The surface covered by this nanobody lies along an exposed strand of the PH domain of human Arf-GAP with Rho-GAP domain, ANK repeat and PH domain-containing protein 2. Isoleucines and a proline give the strand a hydrophobic character, and around it sit a short helix, neighboring strands and loops that mix aromatic, polar and charged side chains.

Target sequence: KKVKSGWLDKLSPQGKRMFQKRWVKFDGLSISYYNNEKEMYSKGIIPLSAISTVRVQGDNKFEVVTTQRTFVFRVEKEEERNDWISILLNALK

Starting nanobody: QLQLVESGGGLVQAGGSMRLSCAASRNIDDYLLGWHRQAPGKQRELVAKILGTRPEYADSVKGRFTISRDNTKNTVYLQMNSLKVEDTAVYYCAALRVFSEERYWGQGTQVTVSS

Co-folded model of the target and the binder:
């Protein structure tokens, strides 16, 4: 499995530090996130080439560590979190 | 703020070619760049985007359109070949800054394909 999409909670940047629901797509080369799955353009993008590592975090969260910031995502089930981590770590190899 | 200005639009016969340009007011190295279009009465749709050197295209334009960028000129291009009447639209340049949610749009350039 080389790609994945799904609804994740993403921690907002500095300030409020609130989780916001995002449609997240990994296409093998970048992570894109959208306000909904029907939007034509992404709200943000994280190139795989800029990802240093992906780390497990408690409460069904994981971190995507990049050269400029760390993104925190949360899912509802531990199995789904682990699947996201596995796919991303395999792509980083 | 990043400003984007499209140029190169106009009237062209079906089967013809046209190149659109989008000039950025500053360096574009850290941006996902794209072209979108909006035909009368329709929603704006993605035509092509490019991250680094990796392009991606809508199915309707694959094999006919080519997106490219020249970072030394802060410019992104859309080469449109084998144009069809259904390609008639206002074409908009877009930029999304990597690692952020900063997105910018140009004012658009009209492309009209006559039969």

All structures and outcomes here were predicted by computer, and no binding was measured. Residues are numbered sequentially along each chain, without an antibody numbering scheme. Each design was made from, and compared with, the best one so far, called the baseline.

The first substitution was R103→M, in the binder's CDR3. The arginine lay against target Y41 and hydrogen-bonded to the backbone of target S42. This design scored below the baseline and was set aside. Methionine only grazed Y41 and could not make the hydrogen bond, a loss that new framework contacts with Y41 apparently did not repay.

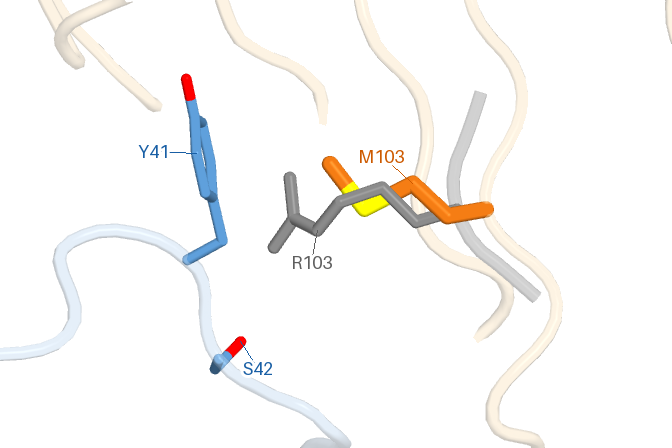
R103→M beside target Y41 and S42, with the old side chain in gray, the new one in orange and target residues in blue. The close-ups each come from a single predicted structure, whose polar contacts are dashed; the description keeps to bonds found in a majority of the models.

E101→Y replaced a CDR3 glutamate that formed salt bridges with target K10 and K43 and a hydrogen bond with target Y33. It was predicted to impair binding severely and was dropped. The nanobody could no longer be placed reliably, so the tyrosine's contacts are unknown. Most likely, a neutral ring could not stand in for a negative charge between two lysines.

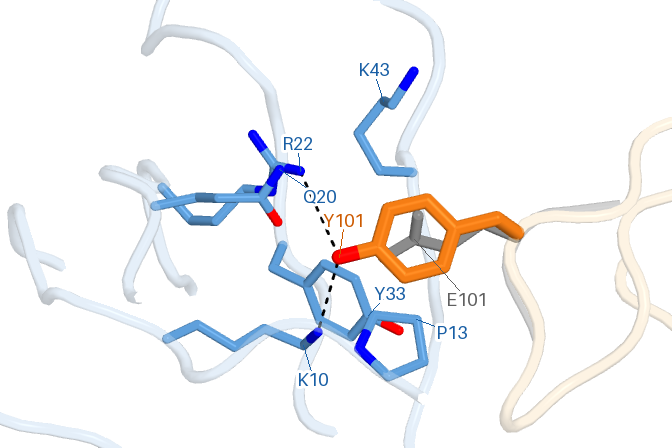
E101→Y among target residues including K10, Y33 and K43.

In CDR2, R54→S removed an arginine that paired with target D27 and leaned on target L29. The design scored about level with the baseline, which stayed in place. Serine gave up the salt bridge and hardly reached L29, while contacts shifted elsewhere. The ion pair may have been worth little, as is common where water competes for charges.

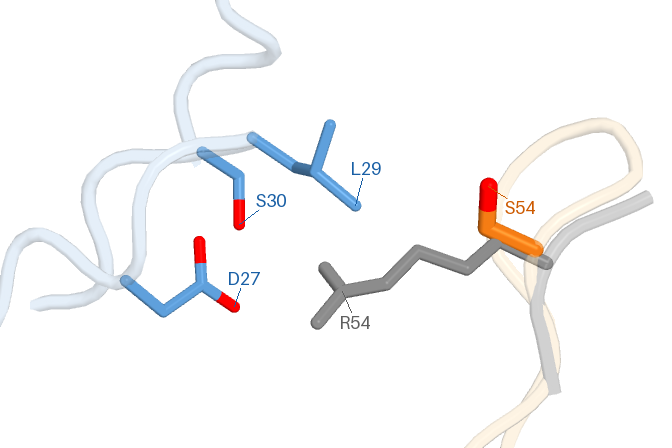
R54→S near target D27, L29 and S30.

K49→I changed a CDR2 lysine that only brushed target Y34. By the score the result was far inferior, and the lysine stayed. No dependable binding geometry emerged, and the lysine's faint contact does not explain so large an effect.

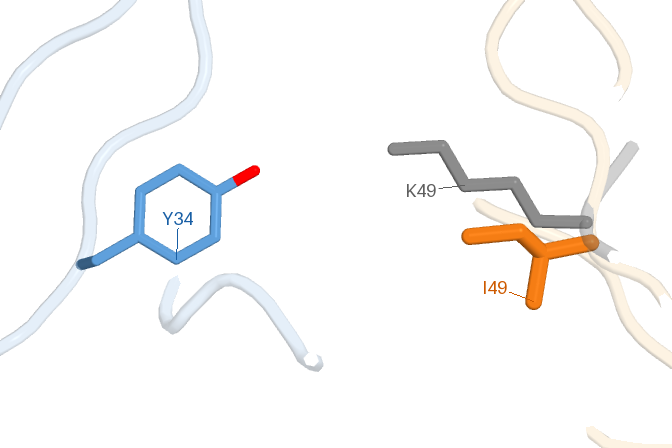
K49→I next to target Y34.

G52→E added a side chain at a CDR2 position that had no consistent contact with the target. It was predicted to improve binding and became the baseline. The glutamate hydrogen-bonded to S49 in the target's short helix, probably supplying a polar attachment that glycine could not.

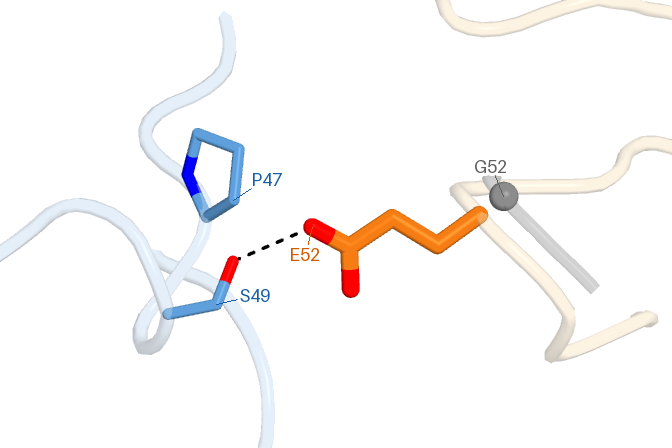
G52→E with target P47 and S49.

E101→Y + R103→M combined two earlier substitutions on this baseline, where E101 still engaged target K10, K43 and Y33, and R103 bonded to the backbone of target S42. The pair scored far below the baseline and was discarded. Again the binder's placement was uncertain. Losing the glutamate could account for this, since E101→Y had done similar damage alone.

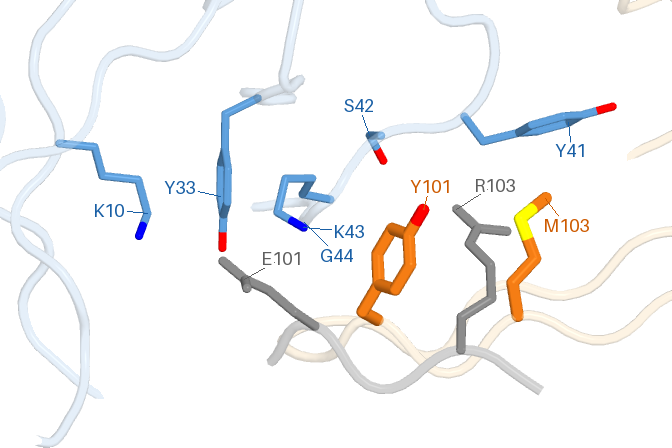
E101→Y + R103→M with target residues including K10, Y33, Y41, S42 and K43.

V98→Y enlarged a CDR3 valine resting on target I45 and P47. The design was superior by the score, so the tyrosine was carried forward. It touched the same residues, while binder L51 lost contact with P47. Aromatic rings often stack well on proline, which may have helped, but the contacts offer no clear explanation.

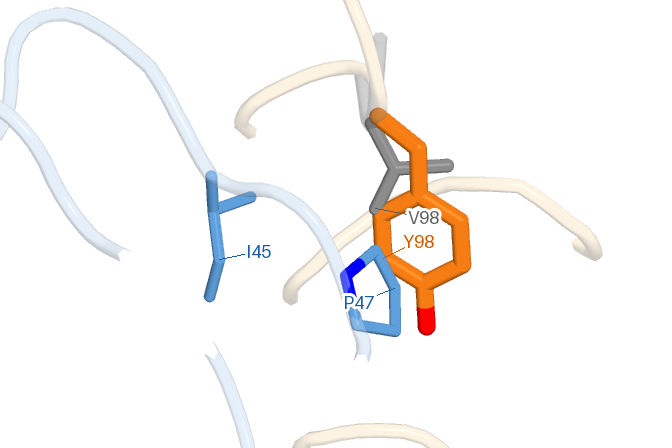
V98→Y beside target I45 and P47.

F99→L + S100→T altered the next two CDR3 positions. F99 made a backbone-to-backbone hydrogen bond with target I45, bonded through its backbone to target R69, and nestled against target A50, T66, Q68 and F71. S100 merely skimmed target Y33, K43 and G44. Together the substitutions were predicted to stabilize the complex, and both entered the baseline. Leucine lost the R69 bond but kept the other contacts and added target I46, while threonine remained peripheral. A better fit of leucine is plausible, though this design alone could not divide the credit.

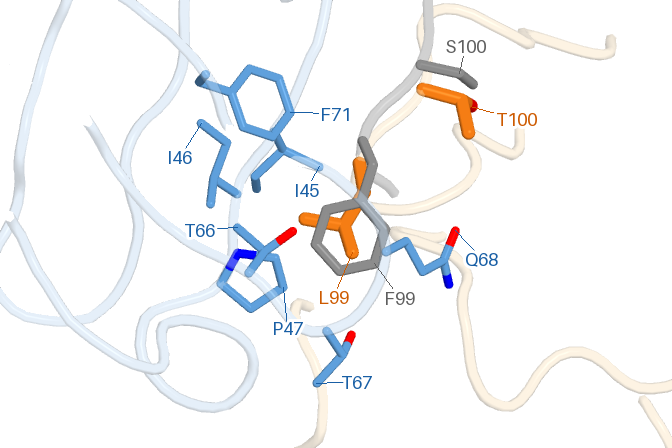
F99→L + S100→T with target residues including I45, I46, T66, Q68 and F71.

E52→W exchanged the glutamate bonded to target S49 for a large aromatic residue. It scored below the baseline, and E52 was retained. Tryptophan lay against target L29 and P47, but the S49 bond disappeared and, among other shifts, binder L32 and L96 came away from target I45. The bulky ring may have gained its contacts by displacing the binder from the central strand.

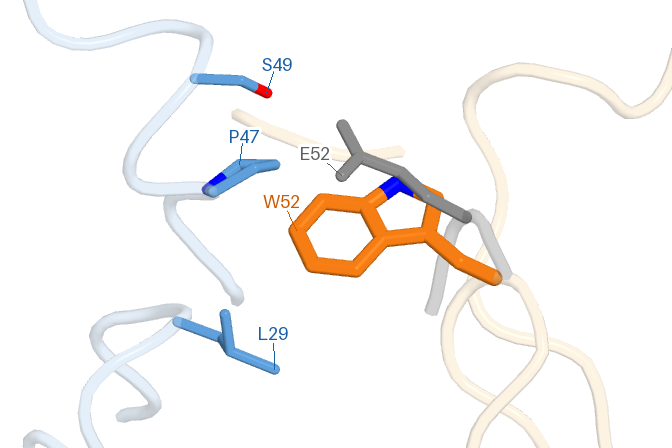
E52→W near target L29, P47 and S49.

R54→Y returned to the arginine that paired with target D27 and touched target L29. Predicted binding improved, and this design became the baseline. Tyrosine kept the L29 contact without the salt bridge. Since serine had been neutral here, the charge seems dispensable, and a ring may simply be a better partner for the hydrophobic leucine.

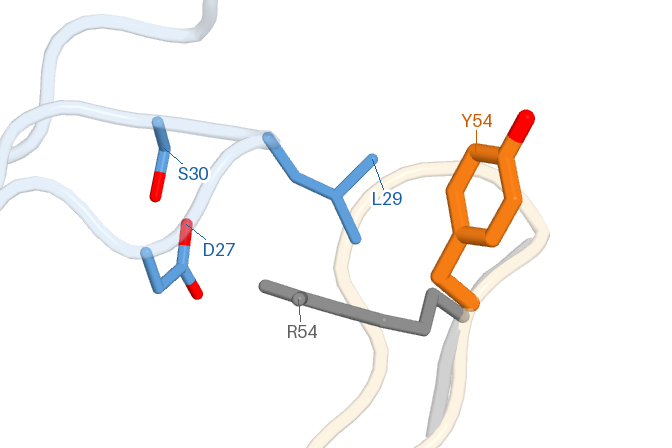
R54→Y with target D27, L29 and S30.

Y98→M replaced the CDR3 tyrosine, which in this baseline rested on target P47. The substitution was predicted to destabilize the complex and was not kept. Methionine touched both I45 and P47 on the target, and binder L99 also reached P47, while binder L51 lost target L29. Touching more of the strand was not enough, perhaps because a flexible chain is costly to hold still.

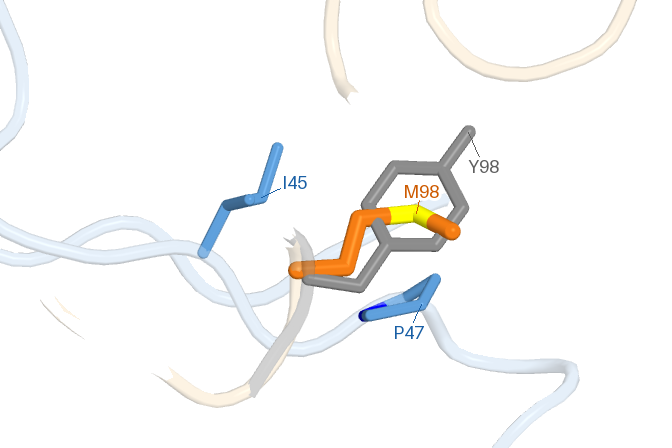
Y98→M next to target I45 and P47.

Y98→V swapped the same tyrosine on target P47 for the original valine. The score was essentially unchanged, and tyrosine stayed. Valine produced the same contact changes as methionine, so those changes cannot explain why the two fared differently, though valine's greater rigidity might. Tyrosine's earlier advantage over valine appears to have depended on the surrounding sequence.

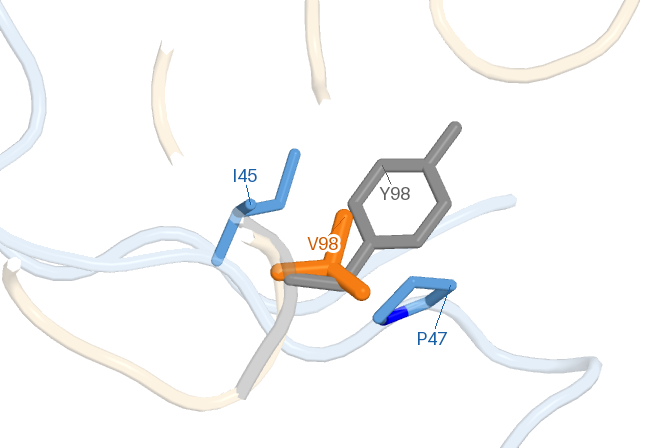
Y98→V next to target I45 and P47.

L99→F restored phenylalanine while leaving T100 in place. The leucine had held the backbone bond to target I45 and contacted target I46, A50, T66, Q68 and F71. This design was inferior by the score, so leucine remained. Phenylalanine kept all those contacts and regained target R69, but binder R103 lost its bond to target S42 and sat near the like charge of target K43. The larger ring may have pushed the loop out of position. This comparison isolated position 99 and supported leucine's part in the earlier paired gain.

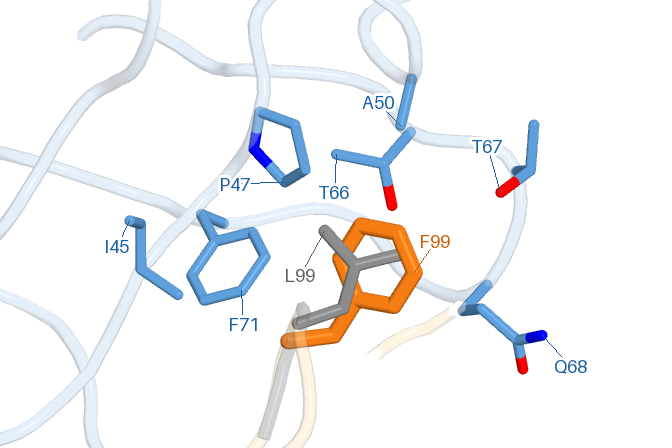
L99→F among target residues including I45, A50, T66, Q68 and F71.

T100→Q lengthened a residue that had only glancing contact with target Y33, K43, G44 and I45. It made no appreciable difference to predicted binding, and the baseline kept threonine. Glutamine formed a hydrogen bond with target Q68, but such a bond may do little more than replace one with water.

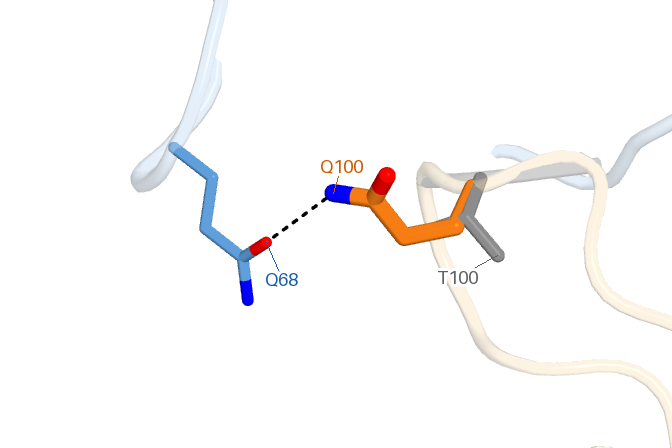
T100→Q with target Q68.

L96→F put a ring in place of the CDR3 leucine lying over target G44 and I45. The design scored far below the baseline and was rejected. No trustworthy arrangement of the complex was found. Because glycine has no side chain, the leucine probably sat close to the target's backbone, in a space ill suited to a larger, flat ring.

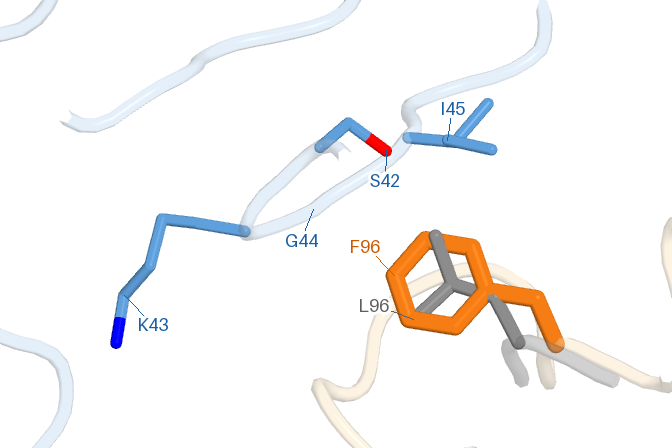
L96→F along target S42, K43, G44 and I45.

L96→T replaced that same leucine over target G44 and I45 with a smaller, polar residue. It was predicted to destabilize the complex greatly, and leucine stayed. Threonine made only faint contacts along the strand. Binder L51 lost target P47, and binder W105 lost target Y41, which met binder L32 and L46 instead. With a larger and a smaller residue both faring badly, the position seems to need leucine's shape as well as its hydrophobicity.

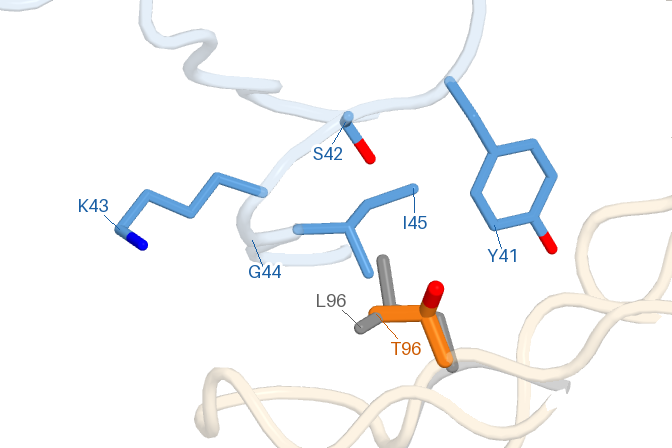
L96→T along target Y41, S42, K43, G44 and I45.

The best design overall carried G52→E + R54→Y + V98→Y + F99→L + S100→T. It scored far above the starting nanobody, and its interface was predicted with confidence.

Its sequence: QLQLVESGGGLVQAGGSMRLSCAASRNIDDYLLGWHRQAPGKQRELVAKILETYPEYADSVKGRFTISRDNTKNTVYLQMNSLKVEDTAVYYCAALRYLTEERYWGQGTQVTVSS

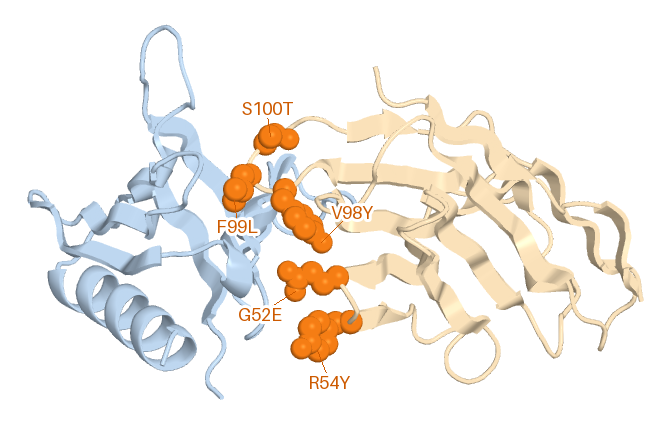
The whole final complex, with the target in pale blue, the binder in pale orange and the side chains that differ from the start as orange spheres.

For this target, the predictions favored a binder that covered the strand from G44 to P47 with well-fitted hydrophobic side chains. Binder positions 96 and 99 carried that core, and leucine did best of the residues tried at each, with the backbone of 99 hydrogen-bonded to target I45. Binder position 98 suited tyrosine or valine against target P47, and position 54 suited tyrosine against target L29. Binder L32 and L51 also covered target I45, while framework H36, R44 and W105 surrounded target Y41, though none of these was varied.

Around the core, the predictions favored specific polar partners on the binder: glutamate at 101 for target K10, K43 and Y33, glutamate at 52 for target S49, and arginine at 103 for the backbone of target S42. They also favored keeping binder K49, for reasons the contacts did not reveal, and were largely indifferent to a salt bridge with target D27 or an added hydrogen bond to target Q68. What they argued against was trading those favored polar residues for hydrophobic or aromatic ones, putting phenylalanine at 96 or 99, shrinking 96 to threonine, or using methionine at 98.